We began with an 88-residue minibinder that laid four strands against its target, a bacterial response regulator.

Target sequence: MSRILVVDDNVLNLQLACITLEMAGHETLGASDGRKAIEVAESEPLDLILMDLRMPVMDGKHAMKHIKANERTRHIPVVALTASAMKGERELLLASGFDGYIDKPIDVNSFAHTIAEFLPKG

Starting binder: MNEEERVLKLLDKNFGDKVSQEDKEKIAKKIGEFMKRRPNGEKDTLYFSDGASFSILAKGDRVAFVVITPDNEQLIAIRTYKQFYAIQ

A model of the two together, with the target as the first chain:
């Protein structure tokens, strides 16, 4: 069992991702914007953050950079959820500090398997 | 109104004309079969010849209905069991 923070301002996207991960035996927490995501990461033990990029208040890139700058949270992998990435945009996401990316819409049959590669071993 | 007709109305309301009537009928039958098992931690997926798909996922007291259209648009409806049976 891992503790996974899912960050998405669309409530149906957030709920679907959480349901899918919970079916695989993970514990989930949700956040509707980047600022709330930082607050959760600083107060809860997390094994992974799944971060939507485009959100009101604070977008996913700014939230990821804040998390990576804090020595208490920088160890947590942050994987981008991206609705549409053209060639080259995915490389820029990784160069900016994300540990990976997953295309939206999520595939409910493969999502939990896909995120497993980002989880701590052991 | 029978269970299939209630489910077809749910599909019409949430997915409209983005899903063909033929596919809605197949989806409605799948929903009926799935929900009779009183599932928890279960999912199932139908694939259609045009590339569309329908998935149903149940965890706890919630059930999610997910359509992927042939042009890769995702349509989501989430209900509690109580809400699902209140659509009559």
């Amino acid at each position: 069992m891992s503790r996974i923070l899912v960050v998405d301002d669309n409530v149906l996207n957030l709920q679907l991702a959480c349901i899918t991960l919970e079916m695989a035996g993970h514990e989930t927490l949700g956040a509707s914007d980047g600022r709330k995501a930082i607050e959760v990461a600083e107060s809860e033990p997390l094994d992974l953050i799944l971060m939507d990029l485009r959100m009101p208040v604070m977008d996913g890139k700014h939230a990821m950079k804040h998390i990576k700058a804090n020595e208490r949270t920088r160890h947590i992998p942050v994987v981008a959820l991206t609705a549409s990435a053209m060639k080259g945009e995915r490389e820029l996401l990784l160069a900016s500090g994300f540990d990976g990316y997953i295309d939206k819409p999520i595939d409910v049959n493969s999502f939990a398997h896909t995120i497993a590669e980002f989880l701590p071993k052991g | 109104m029978n269970e299939e007709e209630r489910v077809l109305k749910l599909l019409d309301k949430n997915f409209g004309d983005k899903v063909s009537q033929e596919d809605k009928e197949k989806i409605a039958k799948k929903i009926g079969e799935f929900m009779k098992r009183r599932p928890n931690g279960e999912k199932d997926t139908l694939y259609f010849s045009d590339g569309a798909s329908f998935s149903i996922l149940a965890k706890g007291d919630r059930v999610a209905f997910v359509v992927i259209t042939p042009d890769n648009e995702q349509l989501i409806a989430i209900r509690t069991y109580k809400q699902f049976y209140a659509i009559q």

In the middle of the interface, the binder's L57, V66, I76 and I78 covered a largely nonpolar helical surface formed by target L12, Q15, L16, I19 and M23. On one side, binder R62 made a salt bridge with target E22. On the other, binder Q74, T45 and Y47 made hydrogen bonds to the target loop running from P105 to N109.

All the structures and binding outcomes here came from computation, and none was measured. Each mutant was compared with the baseline, meaning the best design up to that point.

## Mutant 1: G41L

G41L put a leucine on the binder's first strand, where glycine had only grazed target M23. Predicted binding was unchanged, and the baseline stayed. The leucine found no lasting partner, and binder K43 lost its contact with target N109. A nonpolar side chain presumably offers little unless it has something to bury itself against.

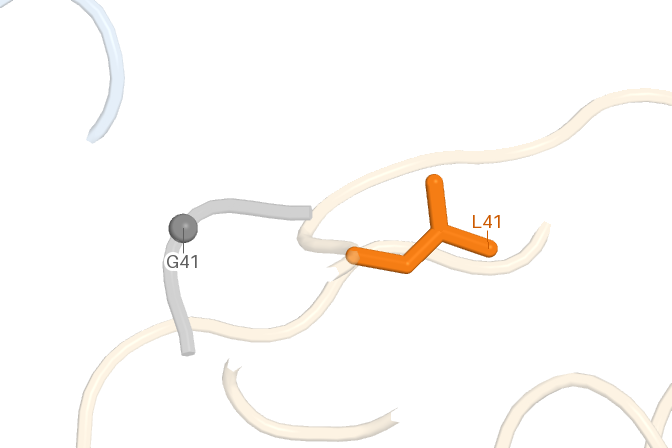
G41L, with the old binder laid onto the new pose, the old residue in gray and the new in orange; target residues, blue in other close-ups, are too distant to be drawn. The close-ups each come from a single predicted structure, whose polar contacts are dashed; only those that persist from model to model count as bonds in the text.

## Mutant 2: I76L

On the fourth strand, I76L replaced an isoleucine that rested against target L12 and L16. The calculation had no real preference, so isoleucine was kept. Leucine touched the same residues, while binder Q74 traded its hydrogen bond to the target's I106 backbone for one to N13. Either isomer seemed able to cover this patch.

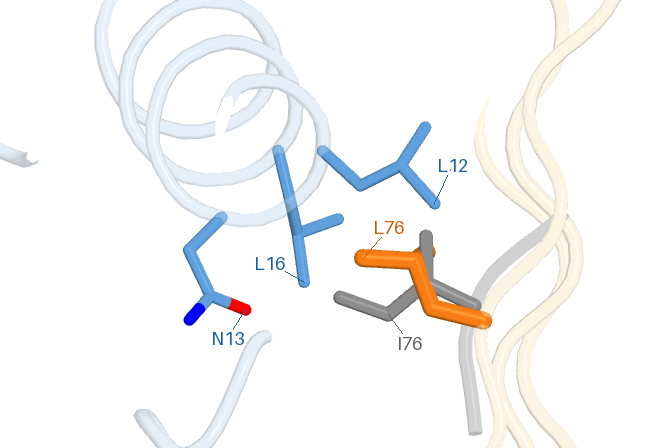
I76L beside target L12, N13 and L16.

## Mutant 3: I76D

I76D exchanged the same isoleucine, over target L12 and L16, for a short acidic side chain. Predicted binding was far weaker. Aspartate reached only L12, and although binder I78 picked up L16, the Q74 bond to target I106 and the K43 contact with target N109 disappeared. Placing a charge against leucines probably cost it water without supplying a partner.

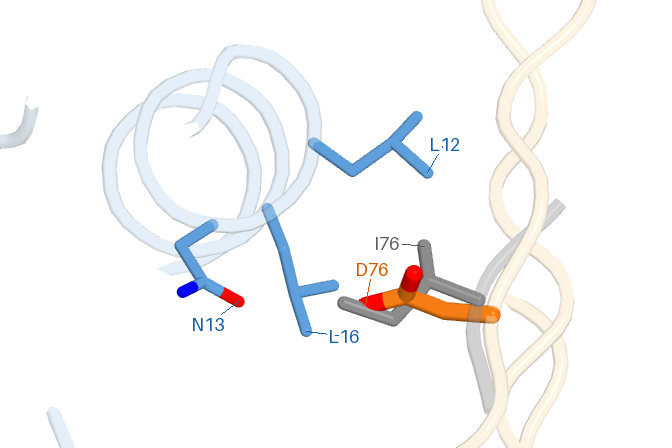
I76D with target L12, N13 and L16.

## Mutant 4: L57W

On the second strand, L57 sat against target M23 and V108, and L57W made it a tryptophan. This mutant was strongly disfavored by the calculation. No reliable binding arrangement emerged, so there were no new contacts to interpret. The large ring may simply not have fitted between the target's helix and loop.

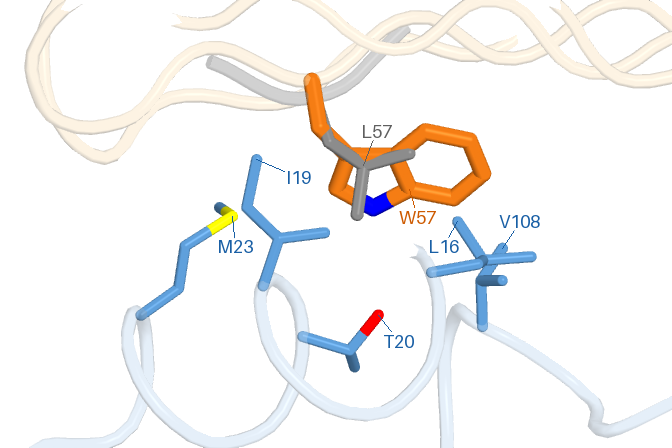
L57W among target L16, I19, T20, M23 and V108.

## Mutant 5: L57K

L57K offered target M23 and V108 a flexible lysine in place of that leucine. It was expected to be a much weaker binder, and again its placement was uncertain. A plausible reason was that this nonpolar site had nothing to compensate a buried positive charge.

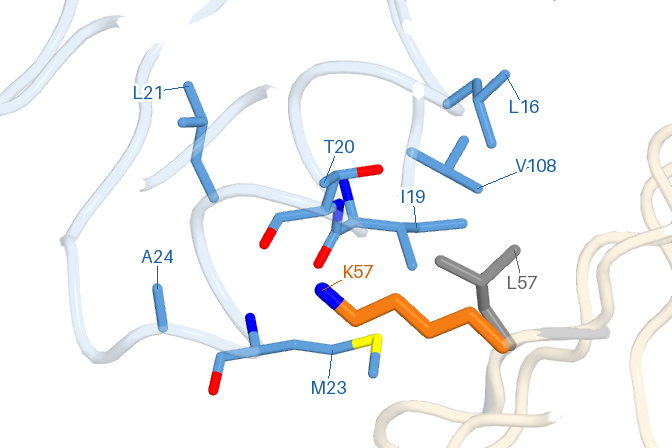
L57K laid onto the earlier design's pose, near target residues including L16, I19, M23 and V108.

## Mutant 6: A64R

A64R introduced arginine on the third strand, where alanine had lightly brushed target L16 and I19. Predicted binding was sharply reduced. The arginine lay against I19, and its neighbors rearranged: binder L57 gained target L16, K59 shifted from target E22 to I19, and Q74 switched from the target's I106 backbone to N13. This suggested that a long, charged residue crowded a spot where alanine had fitted easily.

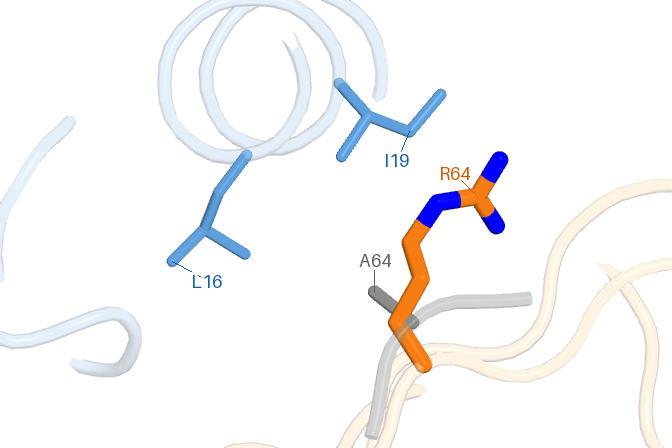
A64R with target L16 and I19.

## Mutant 7: I76Y

I76Y placed an aromatic ring where isoleucine had met target L12 and L16. The calculation heavily disfavored it. Tyrosine kept those contacts and added hydrogen bonds to the side chain and backbone of target N13, but binder L57 came off target M23 and V66 came off L16. Its bulk probably disturbed the surrounding packing by more than the new bonds could repay.

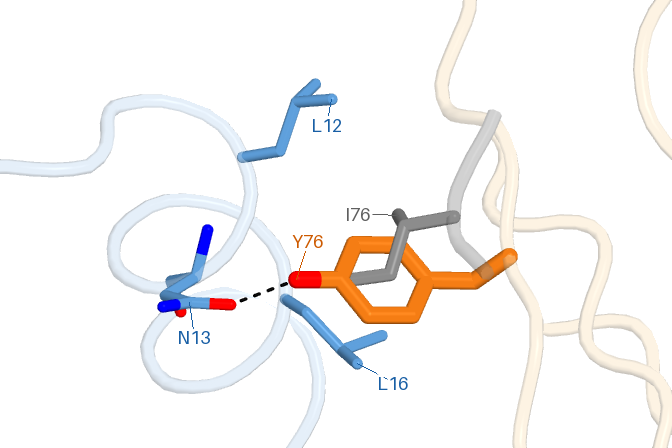
I76Y next to target L12, N13 and L16.

## Mutant 8: I76Q

With I76Q, the isoleucine on target L12 and L16 became polar but uncharged. Predicted binding was much weaker. Glutamine touched L12 and hydrogen-bonded to its backbone and to target N13. However, it gave up L16, which binder I78 now reached, and Q74 lost its bond to target I106. Taken together, the substitutions at position 76 pointed to a need for a medium-sized aliphatic side chain.

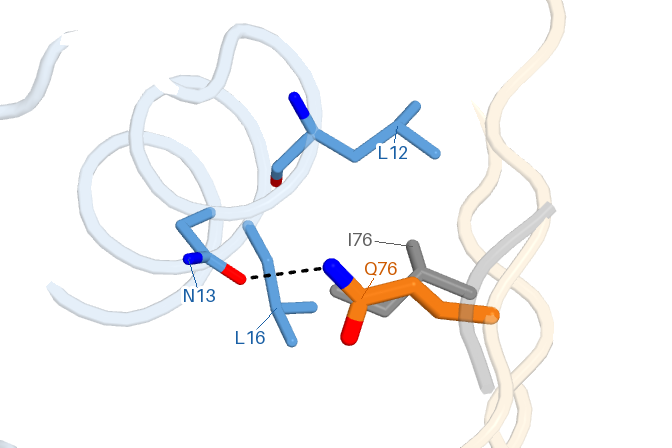
I76Q alongside target L12, N13 and L16.

## Mutant 9: Q74F

Binder Q74, on the fourth strand, leaned on target P105 and hydrogen-bonded to the backbone of I106. Q74F made it a phenylalanine. This mutant was expected to be a far weaker binder, and it could not be placed on the target with confidence. Phenylalanine cannot make that hydrogen bond, which may have helped hold the strand against the loop.

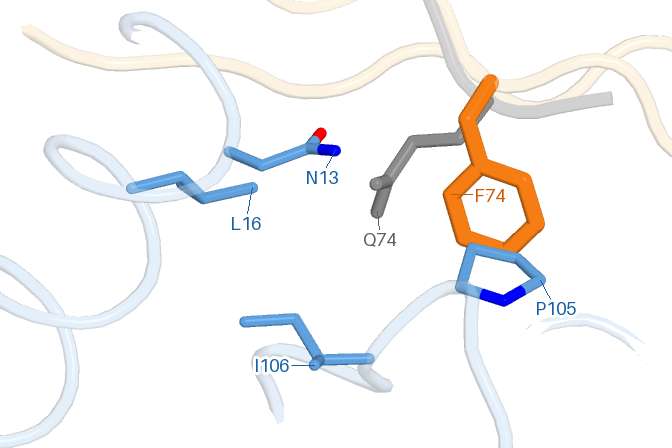
Q74F laid onto the earlier design's pose, with target N13, L16, P105 and I106.

## Mutant 10: G41N

G41N put asparagine in place of the first-strand glycine that skimmed target M23. Predicted binding was improved, and this mutant became the baseline. Asparagine also only skimmed M23, so the contacts did not explain the gain. Since leucine had made no difference here, merely replacing a flexible glycine seemed insufficient, and a small polar residue may have suited this edge.

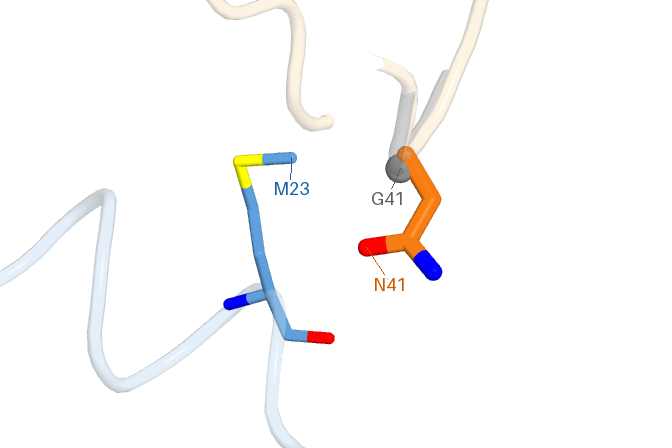
G41N near target M23.

## Mutant 11: K59R

With G41N carried forward, K59R altered a second-strand lysine that lay against target E22 and M23. Predicted binding stayed about the same, and lysine remained. Arginine touched the same residues, so a long, positive side chain of either kind appeared to serve beside the acidic E22.

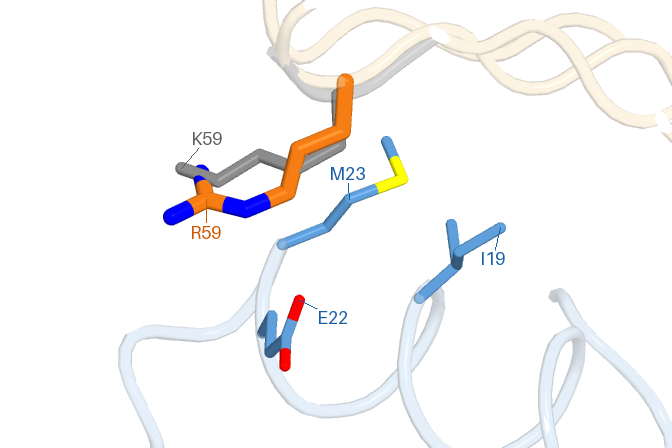
K59R with target I19, E22 and M23.

## Mutant 12: L57V

L57V shortened the leucine contacting target M23 and V108. Predicted binding was weaker, though the drop was smaller than with tryptophan or lysine. Valine still reached M23 and V108, but probably filled the space between them less snugly. Position 57 seemed to depend on size and shape as well as nonpolar character.

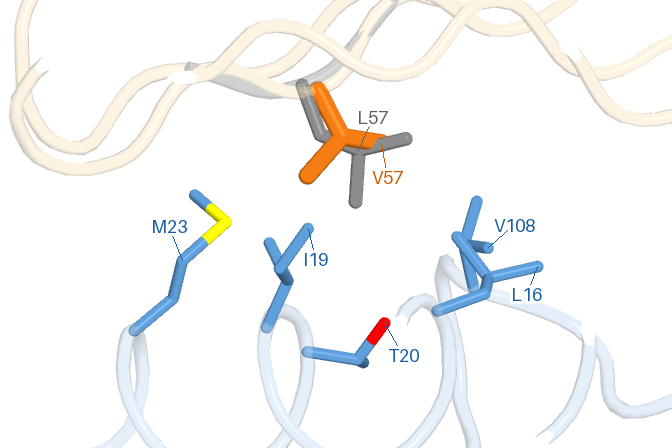
L57V among target L16, I19, T20, M23 and V108.

## Mutant 13: V7G

V7G removed a side chain from the binder's first helix, where valine had no consistent contact with the target. The calculation favored it, and the baseline became V7G+G41N. Glycine made no consistent contact either, leaving the result unexplained by the interface. An indirect effect on the fold was possible, but glycine usually destabilizes helices, so this offered no general rule.

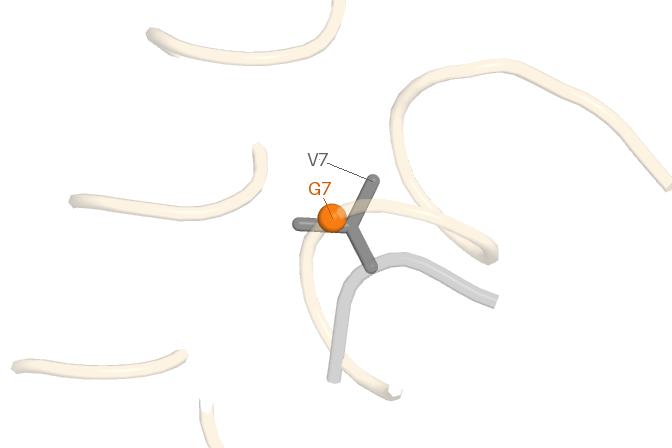
V7G, with no target residue near enough to be drawn.

## Mutant 14: E42D

On the V7G+G41N baseline, E42D shortened a first-strand glutamate that made only glancing contact with target M23. Predicted binding was essentially unchanged, and the substitution was not kept. Aspartate sat just as loosely by M23, suggesting that length mattered little here.

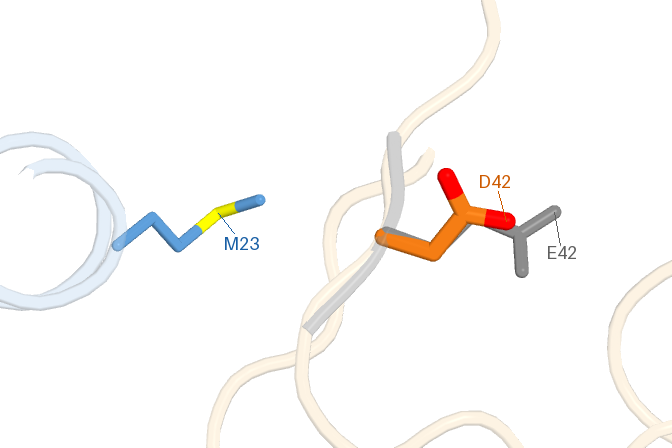
E42D beside target M23.

## Mutant 15: Q74L

Q74L substituted leucine for the glutamine that touched target P105 and bonded to the I106 backbone. Predicted binding was greatly reduced, with no dependable model of the complex. Leucine is much closer to glutamine in size than phenylalanine is, so the missing polar amide seemed a likelier common cause than bulk.

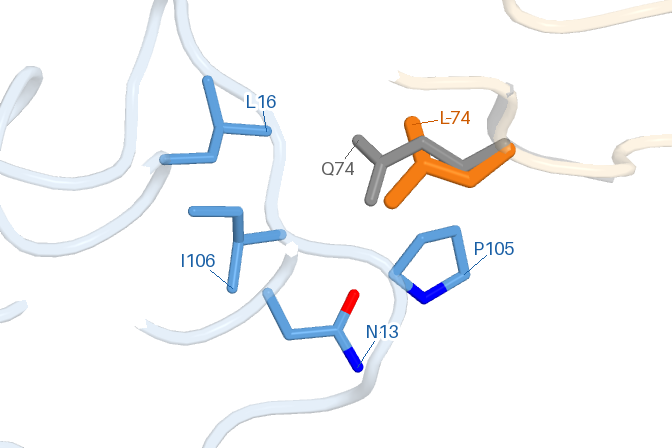
Q74L laid onto the earlier design's pose, with target N13, L16, P105 and I106.

## Mutant 16: E42K

E42K reversed the charge of the glutamate at the fringe of target M23. The calculation neither favored nor disfavored it, and the baseline held. Lysine hardly touched M23, and a new hydrogen bond from binder K43 to the backbone of target V108 brought no evident benefit. The target appeared indifferent to the charge at this position.

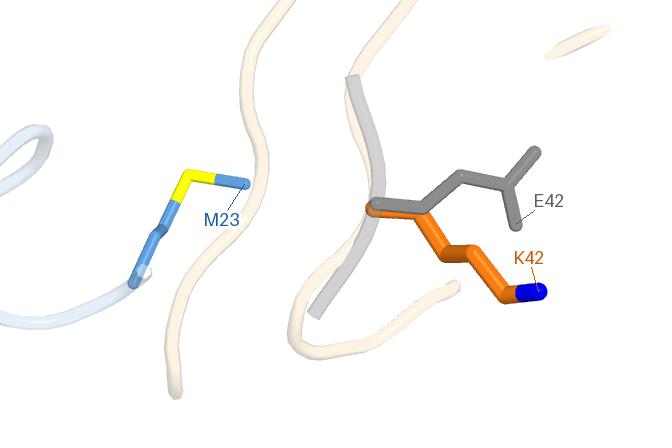
E42K near target M23.

## Mutant 17: E73K

E73K reversed a charge on the fourth strand, at a glutamate with no lasting target contact. Predicted binding remained level, so glutamate stayed. Lysine found no partner either. Side chains alternate faces along a strand, so this one probably pointed away from the surface that its neighbor Q74 engaged.

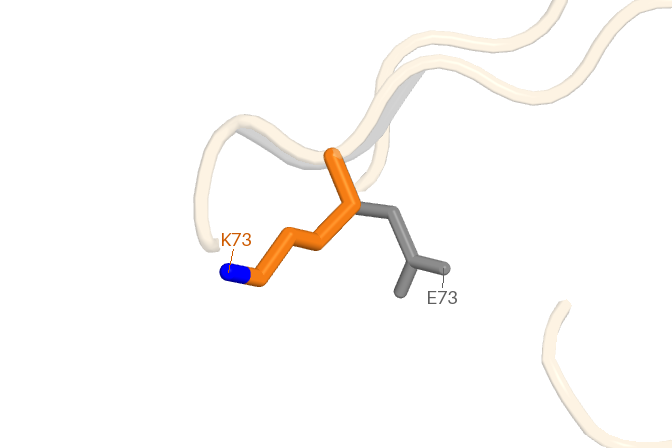
E73K, with no target residue close enough to show.

## Mutant 18: E42T

E42T put a neutral, branched threonine in place of the glutamate that brushed target M23. It was expected to bind about as well as the baseline and was not adopted. Threonine likewise only brushed M23. Acidic, basic and neutral residues had now fared alike here, presumably because the position lay mostly in solvent.

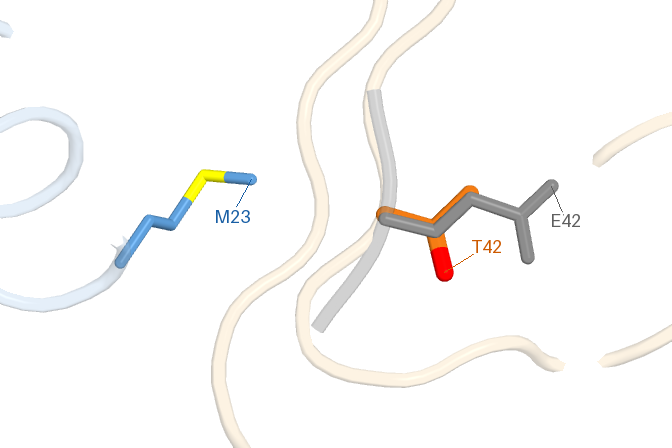
E42T with target M23.

## The resulting design

The best design overall was V7G+G41N, with this sequence: MNEEERGLKLLDKNFGDKVSQEDKEKIAKKIGEFMKRRPNNEKDTLYFSDGASFSILAKGDRVAFVVITPDNEQLIAIRTYKQFYAIQ

Its predicted binding was far stronger than that of the starting design, and its interface was modelled with confidence. Most of the original contacts persisted, although binder Y47 no longer bonded to target N109 and binder I68 no longer rested on target P105. Neither retained substitution made a substantial contact, so their effects were probably indirect.

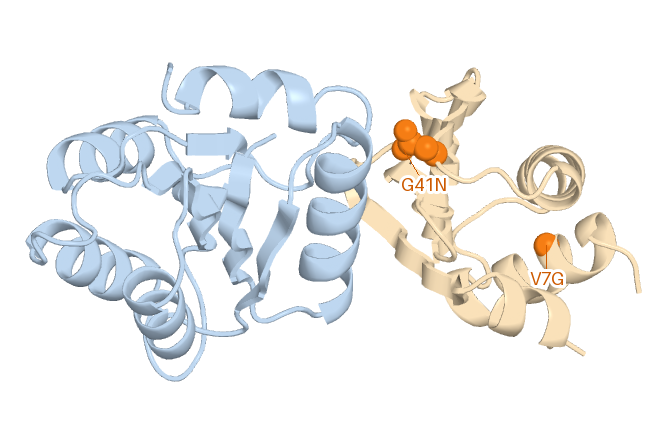
The whole final complex, with the target in pale blue, the binder in pale orange and the V7G and G41N substitutions as orange spheres.

So what did this target want from a binder? The predictions favored closely fitting aliphatic side chains over its nonpolar helical surface: leucine at binder position 57 against target M23 and V108, and isoleucine or leucine at 76 against target L12 and L16. They preferred small alanine to arginine at 64. Toward the edges, they favored glutamine at 74, able to hydrogen-bond to the target, and accepted lysine or arginine at 59. Binder V66 and I78 extended the nonpolar packing, R62 paired with target E22, and K43, T45 and N72 met the target loop, although none of these was varied.

Away from the main contacts, the calculation preferred asparagine at binder position 41 and glycine at 7, and tolerated every substitution tried at 42 and 73. What it disfavored was charge or extra bulk at 57, 64 and 76, a shorter side chain at 57, a nonpolar one at 74, and new hydrogen bonds at 76 that came at the expense of nonpolar packing.